# A nanobody against a Bacillaceae ferredoxin domain

The starting design is a nanobody set against a helix of its target, a (2Fe-2S) ferredoxin domain-containing protein from Bacillaceae. All structures here are computed, and every statement about binding is derived from those models rather than from measurement.

Target sequence: MKQLNHPFTKQLFLCNGKSCSRNGAEDVTKAIRDEIRQVNAEHDIHTTKTLCNGKCQEGPIVIVYPEGIWYGGMTEEGGRKLIERIIGKTEQ

Starting nanobody: QVQLVESGGGLVQPGGSLRLSCAASGSTFGIDTMGWYRQAPGEQRESVASMSILGKIRYADSVKGRFTISRDNAKNTVALQMNSLKPEDTAVYYCHAIQERGRGLYSYWGQGTQVTVSS

Numbering runs sequentially along each chain, without an antibody scheme. The target helix presents Glu77, Arg80, Lys81, Leu82 and Arg85, with Thr75 in the loop just before it. The binder's Tyr37, Ser47 and Ser50 hydrogen-bond to Glu77, while its His96 and Trp109 rest against Thr75. CDR3 follows the helix toward Arg85, and Asp32 of CDR1 forms a salt bridge with the target's Lys81.

Each variant is made from the best design so far, called the parent, and compared with it. Mutations always refer to the binder.

## CDR3 and neighbouring loops along the helix

What does R58Q+I98Y+G104Y do to the starting design?

It is predicted to weaken binding greatly, and is not kept. In the parent, Arg58 of CDR2 lies beside the target's like-charged Arg80. In CDR3, Ile98 fits against the target's Glu77, Gly78 and Lys81, and the Gly104 backbone hydrogen-bonds to Arg85. The variant cannot be placed reliably on the target, so its contacts are unknown. Either tyrosine might crowd the helix, but no single mutation can be blamed.

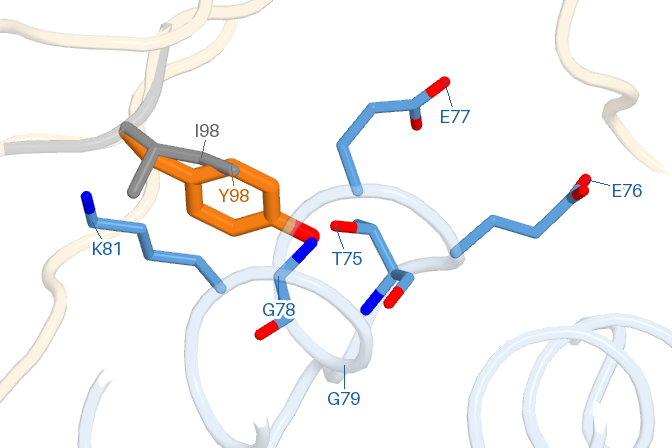
I98Y, laid onto the parent's pose near the target's Glu77, Gly78 and Lys81, with the old side chain gray, the new one orange and target residues blue. In every panel, a dashed line is a polar contact in that particular model; the description keeps to bonds found in a majority of the models.

How does E100D+G104L+L105Q, all within CDR3, compare?

Predicted affinity is far lower, and the parent stays. The binder's Glu100 forms salt bridges with the target's Lys81 and Arg85, and its Leu105 lies against Leu82 and Arg85. Aspartate keeps the charge but shortens the reach, glutamine makes a hydrophobic contact polar, and leucine restricts a flexible glycine position. Any of these could matter, and no dependable pose emerges to distinguish them.

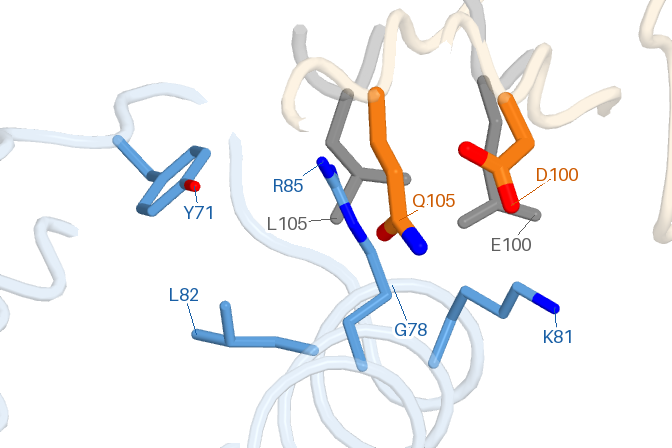
L105Q and E100D, laid onto the parent's pose beside the target's Lys81, Leu82 and Arg85.

What follows from T33V+G102S+L105F?

The modelled interface deteriorates sharply, so these mutations are dropped. Thr33 of CDR1 originally touches the target's Glu77, and the Gly102 backbone hydrogen-bonds to Arg85. The variant removes the threonine hydroxyl, adds a side chain at position 102 and puts a ring where Leu105 meets the target's Leu82. Its position on the target is uncertain.

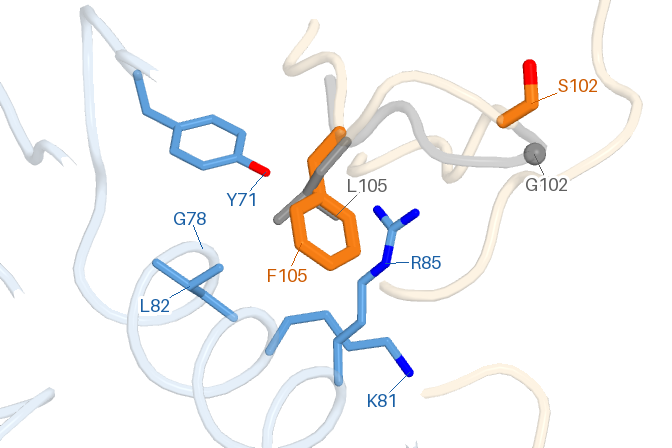
L105F and G102S, with the target's Tyr71, Lys81, Leu82 and Arg85.

And L105F by itself?

This is expected to reduce affinity, though less severely than the triple variant, and is also set aside. Phenylalanine alone is enough to leave the pose in doubt. Since it is hydrophobic like leucine, the space by the target's Leu82 and Arg85 probably selects for shape too. The larger loss in the triple suggests an added cost from T33V, G102S or both.

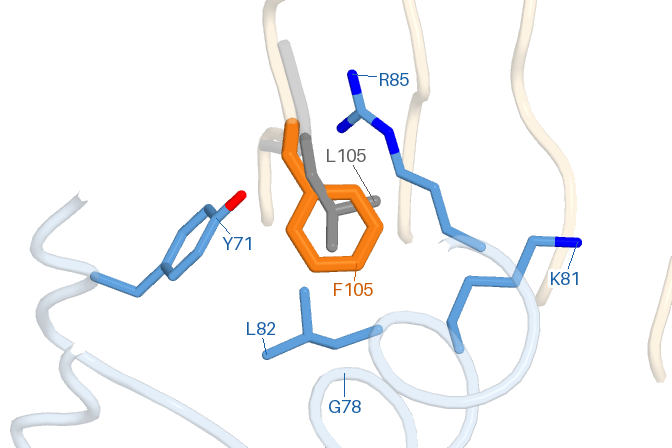
L105F among the target's Tyr71, Gly78, Lys81, Leu82 and Arg85.

What is the effect of D32F+G104E+L105V?

It is predicted to impair binding severely, and the parent is unchanged. Phenylalanine cannot reproduce Asp32's salt bridge to the target's Lys81, and valine reaches less far than Leu105 toward Leu82. Glutamate at position 104 might in principle pair with the target's Arg85, but no credible complex is obtained, and the individual effects remain unresolved.

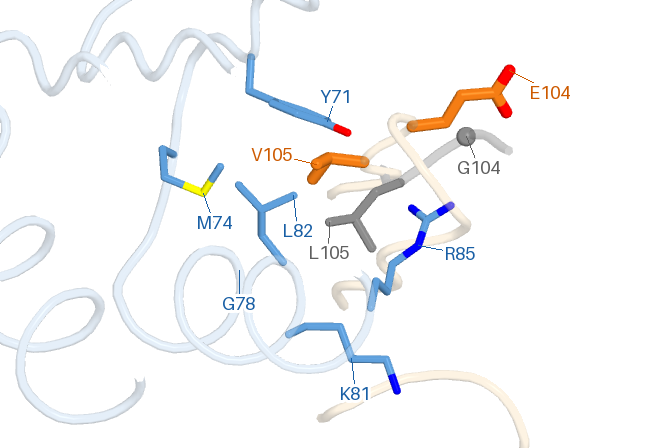
L105V and G104E, laid onto the parent's pose near the target's Tyr71, Leu82 and Arg85.

How does the design respond to R58G+E100V+G104I?

Modelled binding is much weaker, with no settled pose, and the variant is discarded. Removing Arg58 takes a positive charge away from the target's Arg80, which could ease repulsion but also gives up their contact. Valine forfeits Glu100's salt bridges to the target's Lys81 and Arg85, while isoleucine constrains the backbone at position 104. Any relief near Arg80 appears to be outweighed.

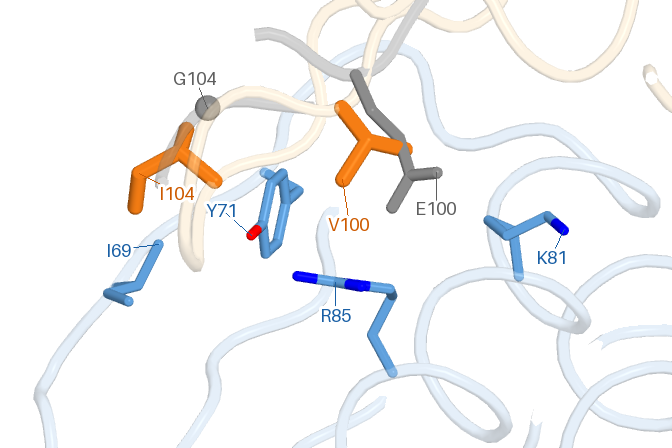
E100V and G104I, with the target's Ile69, Tyr71, Lys81 and Arg85.

What comes of H96Y+G104D+L105T?

Affinity is expected to fall steeply, so the starting design remains the parent. A larger ring replaces His96 against the target's Thr75, aspartate replaces Gly104 by Arg85, and a short polar residue replaces Leu105 by Leu82. The model finds no trustworthy arrangement. Every variant so far alters Gly104 or Leu105, which casts suspicion on that stretch, although only L105F has been isolated.

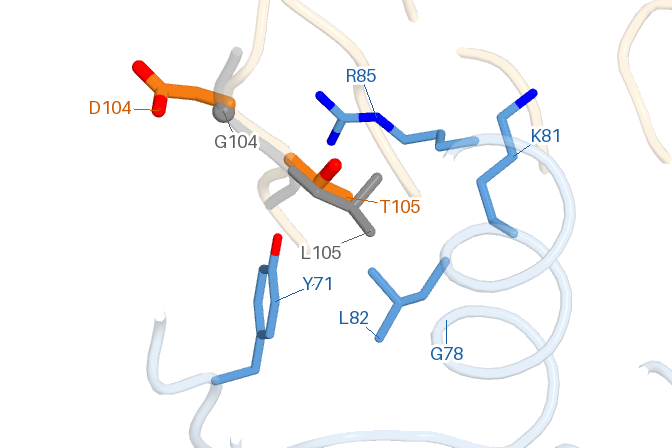
L105T and G104D, laid onto the parent's pose by the target's Tyr71, Lys81, Leu82 and Arg85.

## The tip of CDR3

What does R101L change?

Predicted affinity is about the same, and the mutation is not adopted here. Neither arginine nor leucine makes a lasting contact with the target, which probably explains the tolerance. Elsewhere, the binder's Arg58 gains a salt bridge to Glu77, and its Leu105 comes against the target's Lys81 as Glu100 loses its packing there. These shifts bring no net benefit.

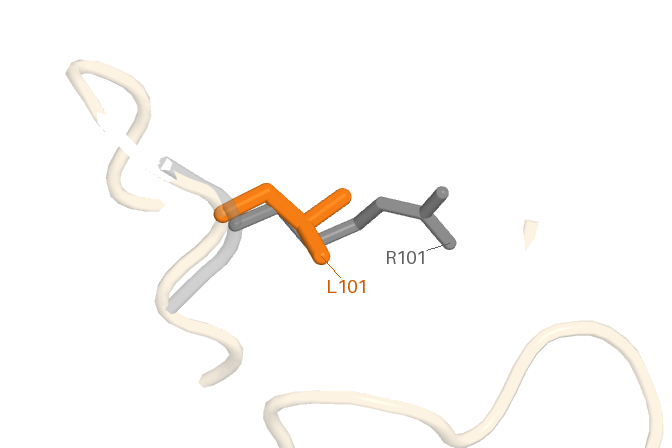
R101L, with no target residue near enough to be drawn.

What about R103Q, two positions along?

The modelled interface is essentially as good as before, and the parent is retained. Position 103 hydrogen-bonds to the target's Arg85 through its backbone, which glutamine does as well as arginine. Farther off, the binder's Tyr37 shifts its hydrogen bond from the side chain of the target's Glu77 to its backbone, and Thr33 loses touch with that residue.

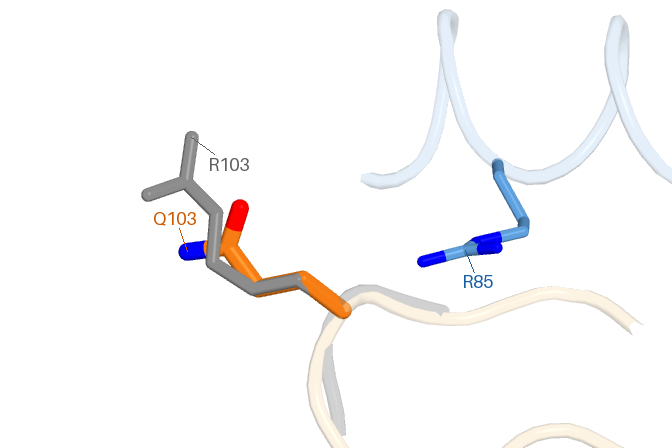
R103Q beside the target's Arg85.

How does G102Q fare?

It is predicted to strengthen binding and becomes the parent. Gln102 keeps the backbone hydrogen bond that glycine makes to the target's Arg85, and the loop adjusts around it. The binder's Arg101 gains a backbone bond to Arg85 as Arg103 loses its own, Glu100 packs less against Arg85, and Leu105 reaches the target's Lys81. The glutamine side chain makes no evident new contact, so it may act by favoring a better loop conformation.

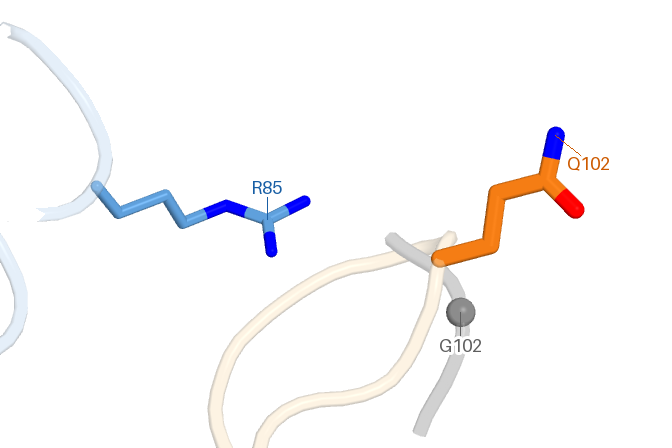
G102Q next to the target's Arg85.

What happens when R101L+R103N+S107A is added?

The modelled interface improves, and all three mutations are carried forward. Leu101 preserves the backbone bond to the target's Arg85, Asn103 only grazes that residue, as Arg103 now does in the parent, and position 107 stays free of steady target contact. The binder's His96 gains a hydrogen bond to Thr75. Removing the arginines may suit the positively charged end of the helix, but R101L and R103Q were each neutral in the earlier parent, and no one mutation can take the credit.

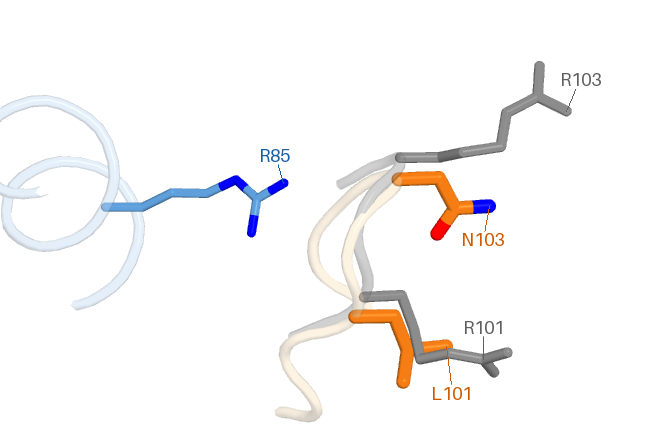
R101L and R103N, with the target's Arg85.

What does G104N do in this reshaped loop?

Predicted affinity is lower, so Gly104 stays. Both residues only brush the target's Tyr71 and Arg85, and the contacts do not explain the loss. Glycine may allow a turn or close approach that a side chain hinders. That would fit the poor predictions for all the earlier variants that replace it, though those carry other mutations too.

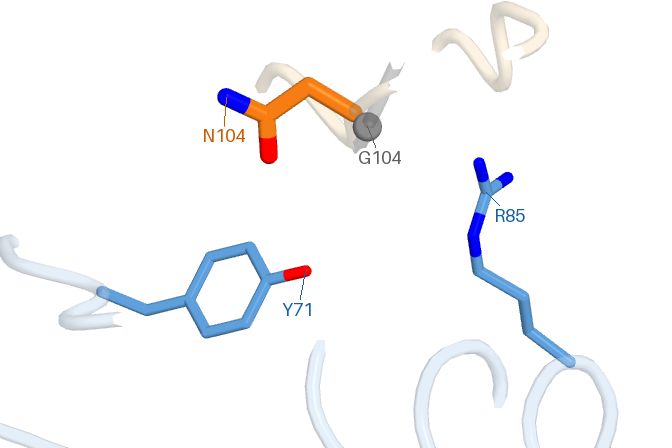
G104N near the target's Tyr71 and Arg85.

## CDR1, CDR2 and the flanks of CDR3

What is the result of R58Y in CDR2?

It is expected to reduce affinity greatly and is not kept. In the current parent, Arg58 still lies by the target's Arg80, but it also reaches another helix, forming a salt bridge with Glu35 and a hydrogen bond with Gln38. Tyrosine keeps the Arg80 contact and hydrogen-bonds to Glu35, but gives up the charge pairing and the Gln38 bond. The binder's Lys56 pairs with Glu35 instead, apparently without making up the loss. A nearby like charge is thus a poor guide to a residue's overall contribution.

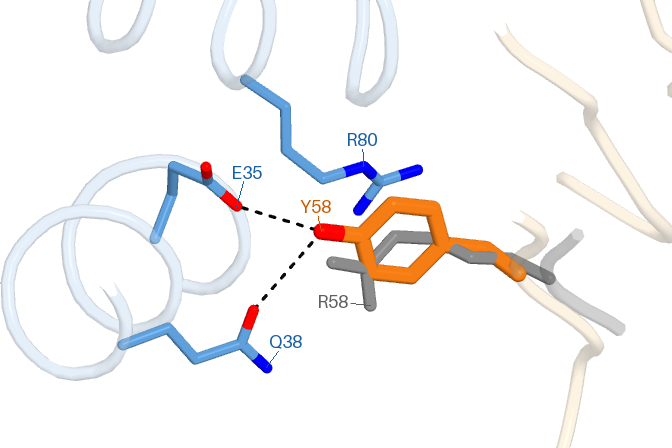
R58Y among the target's Glu35, Gln38 and Arg80.

How does T33Y in CDR1 affect the complex?

This mutation is predicted to improve binding and joins the parent. Threonine touches only the target's Glu77, whereas tyrosine lies along Glu77, Arg80, Lys81 and Glu84 and hydrogen-bonds to Glu84. The likely advantage is that its ring covers the hydrocarbon stems of these charged residues while its hydroxyl finds a partner.

Nearby, the binder's Lys56 gains a salt bridge to Glu35, and its Asp32 comes close to the like-charged Glu84. The binder's Ser47 loses its bond to Glu77, and Arg58 releases Glu35 and Gln38, so those interactions appear dispensable in this setting.

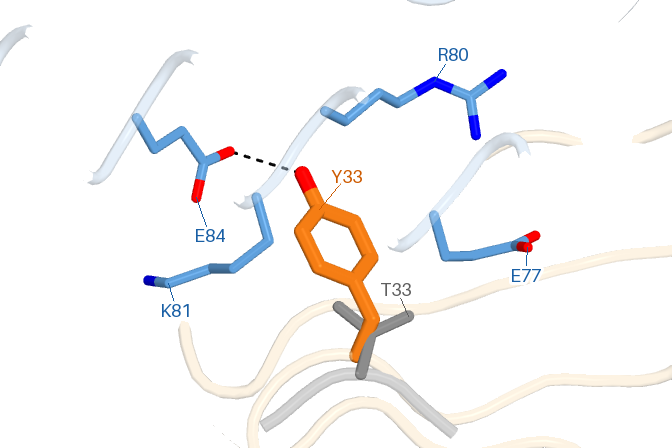
T33Y along the target's Glu77, Arg80, Lys81 and Glu84.

What does the charge reversal E100R bring?

The modelled interface deteriorates badly, and Glu100 is retained. The glutamate lies against the target's Lys81 and Arg85 and forms salt bridges with both. Arginine would face these residues with the same charge, and the variant has no reliable pose. Together with the earlier variants containing aspartate or valine here, this suggests that negative charge matters and that reach may too.

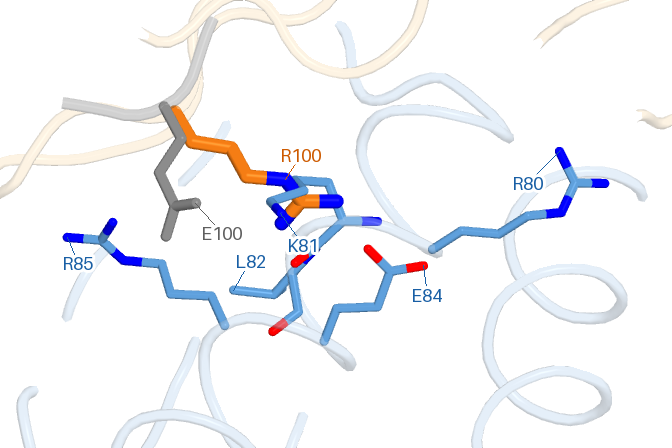
E100R, laid onto the parent's pose near the target's Lys81, Glu84 and Arg85.

How does L105D compare with the parent?

Predicted affinity is much lower, and the mutation is dropped. Leu105 now nestles among the target's Tyr71, Lys81, Leu82 and Arg85. Aspartate might seem suited to the basic residues, but the model cannot dock this variant convincingly. The leucine probably meets a nonpolar surface formed by Tyr71, Leu82 and the lysine and arginine stems, where a short, charged side chain would be costly to bury.

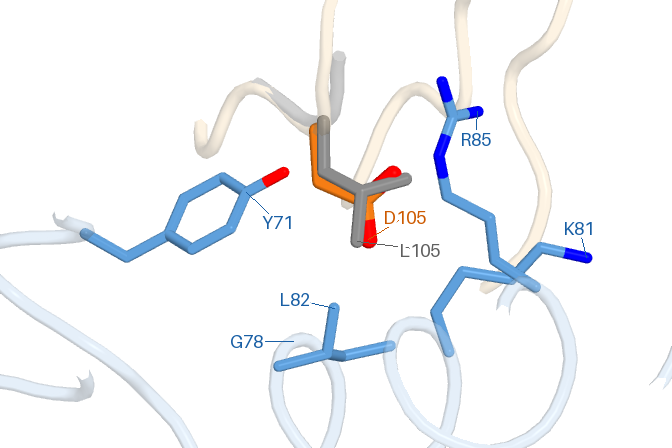
L105D, laid onto the parent's pose among the target's Tyr71, Lys81, Leu82 and Arg85.

What happens with Y33N?

It is predicted to weaken binding substantially, so Tyr33 stays. Asparagine makes only glancing contact with the target's Glu77 and Lys81, losing the broad coverage and the hydrogen bond to Glu84. The binder's Lys56 also loses its salt bridges to Glu35 and Glu84, while Arg58 returns to Glu35 and Arg80. With threonine also inferior to tyrosine, this position seems to need size and reach beyond what a small polar residue offers.

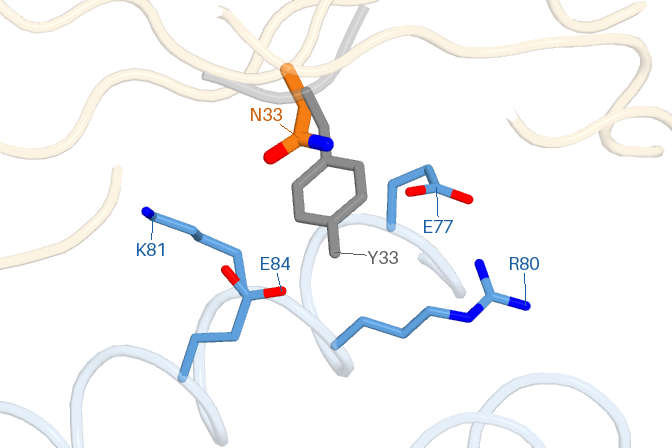
Y33N facing the target's Glu77, Arg80, Lys81 and Glu84.

What does S50A do in CDR2?

Expected affinity hardly changes, and the parent keeps its serine. Alanine still sits against the target's Glu77 but cannot hydrogen-bond to it. That bond seems to contribute little, perhaps because the binder's Tyr37 also serves Glu77.

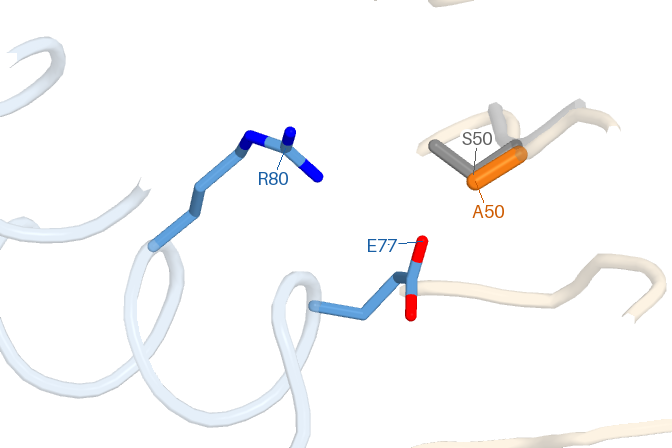
S50A beside the target's Glu77 and Arg80.

## What the target wants from a binder

The best design overall carries T33Y+R101L+G102Q+R103N+S107A. Its modelled pose is confident, and its predicted affinity is far higher than that of the starting design.

Final nanobody: QVQLVESGGGLVQPGGSLRLSCAASGSTFGIDYMGWYRQAPGEQRESVASMSILGKIRYADSVKGRFTISRDNAKNTVALQMNSLKPEDTAVYYCHAIQELQNGLYAYWGQGTQVTVSS

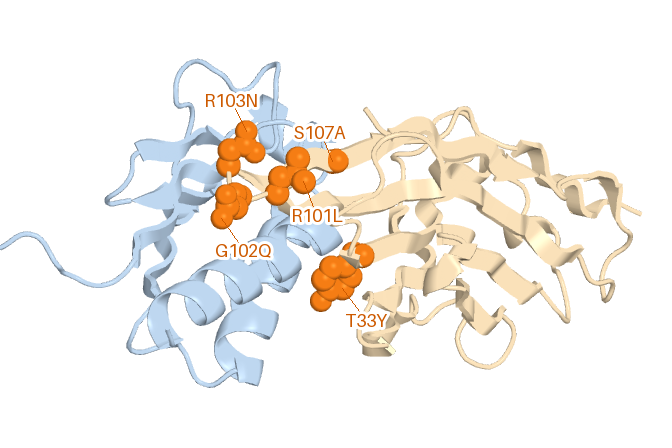
The whole final complex, with the target pale blue, the binder pale orange and the side chains that differ from the start shown as orange spheres.

The predictions favor a binder that covers the target helix from Glu77 to Arg85, meeting both the charged tips and the nonpolar stems of its side chains. Three binder positions stand out: tyrosine at 33 to span the helix and reach Glu84, glutamate at 100 to pair with Lys81 and Arg85, and leucine at 105 to fit against Tyr71 and Leu82.

At the CDR3 tip, which holds the target's Arg85 through backbone hydrogen bonds, the models prefer glutamine at 102 and glycine at 104, and need no arginine at 101 or 103. The binder's Asp32, Tyr37, His96, Ile98 and Trp109 contact the target in both the starting and final designs, though none is tested alone. The Ser50 hydroxyl appears optional.

The predictions argue against a small polar residue at 33, tyrosine in place of Arg58, a positive charge at 100, a side chain at 104, and an aromatic or acidic replacement for Leu105.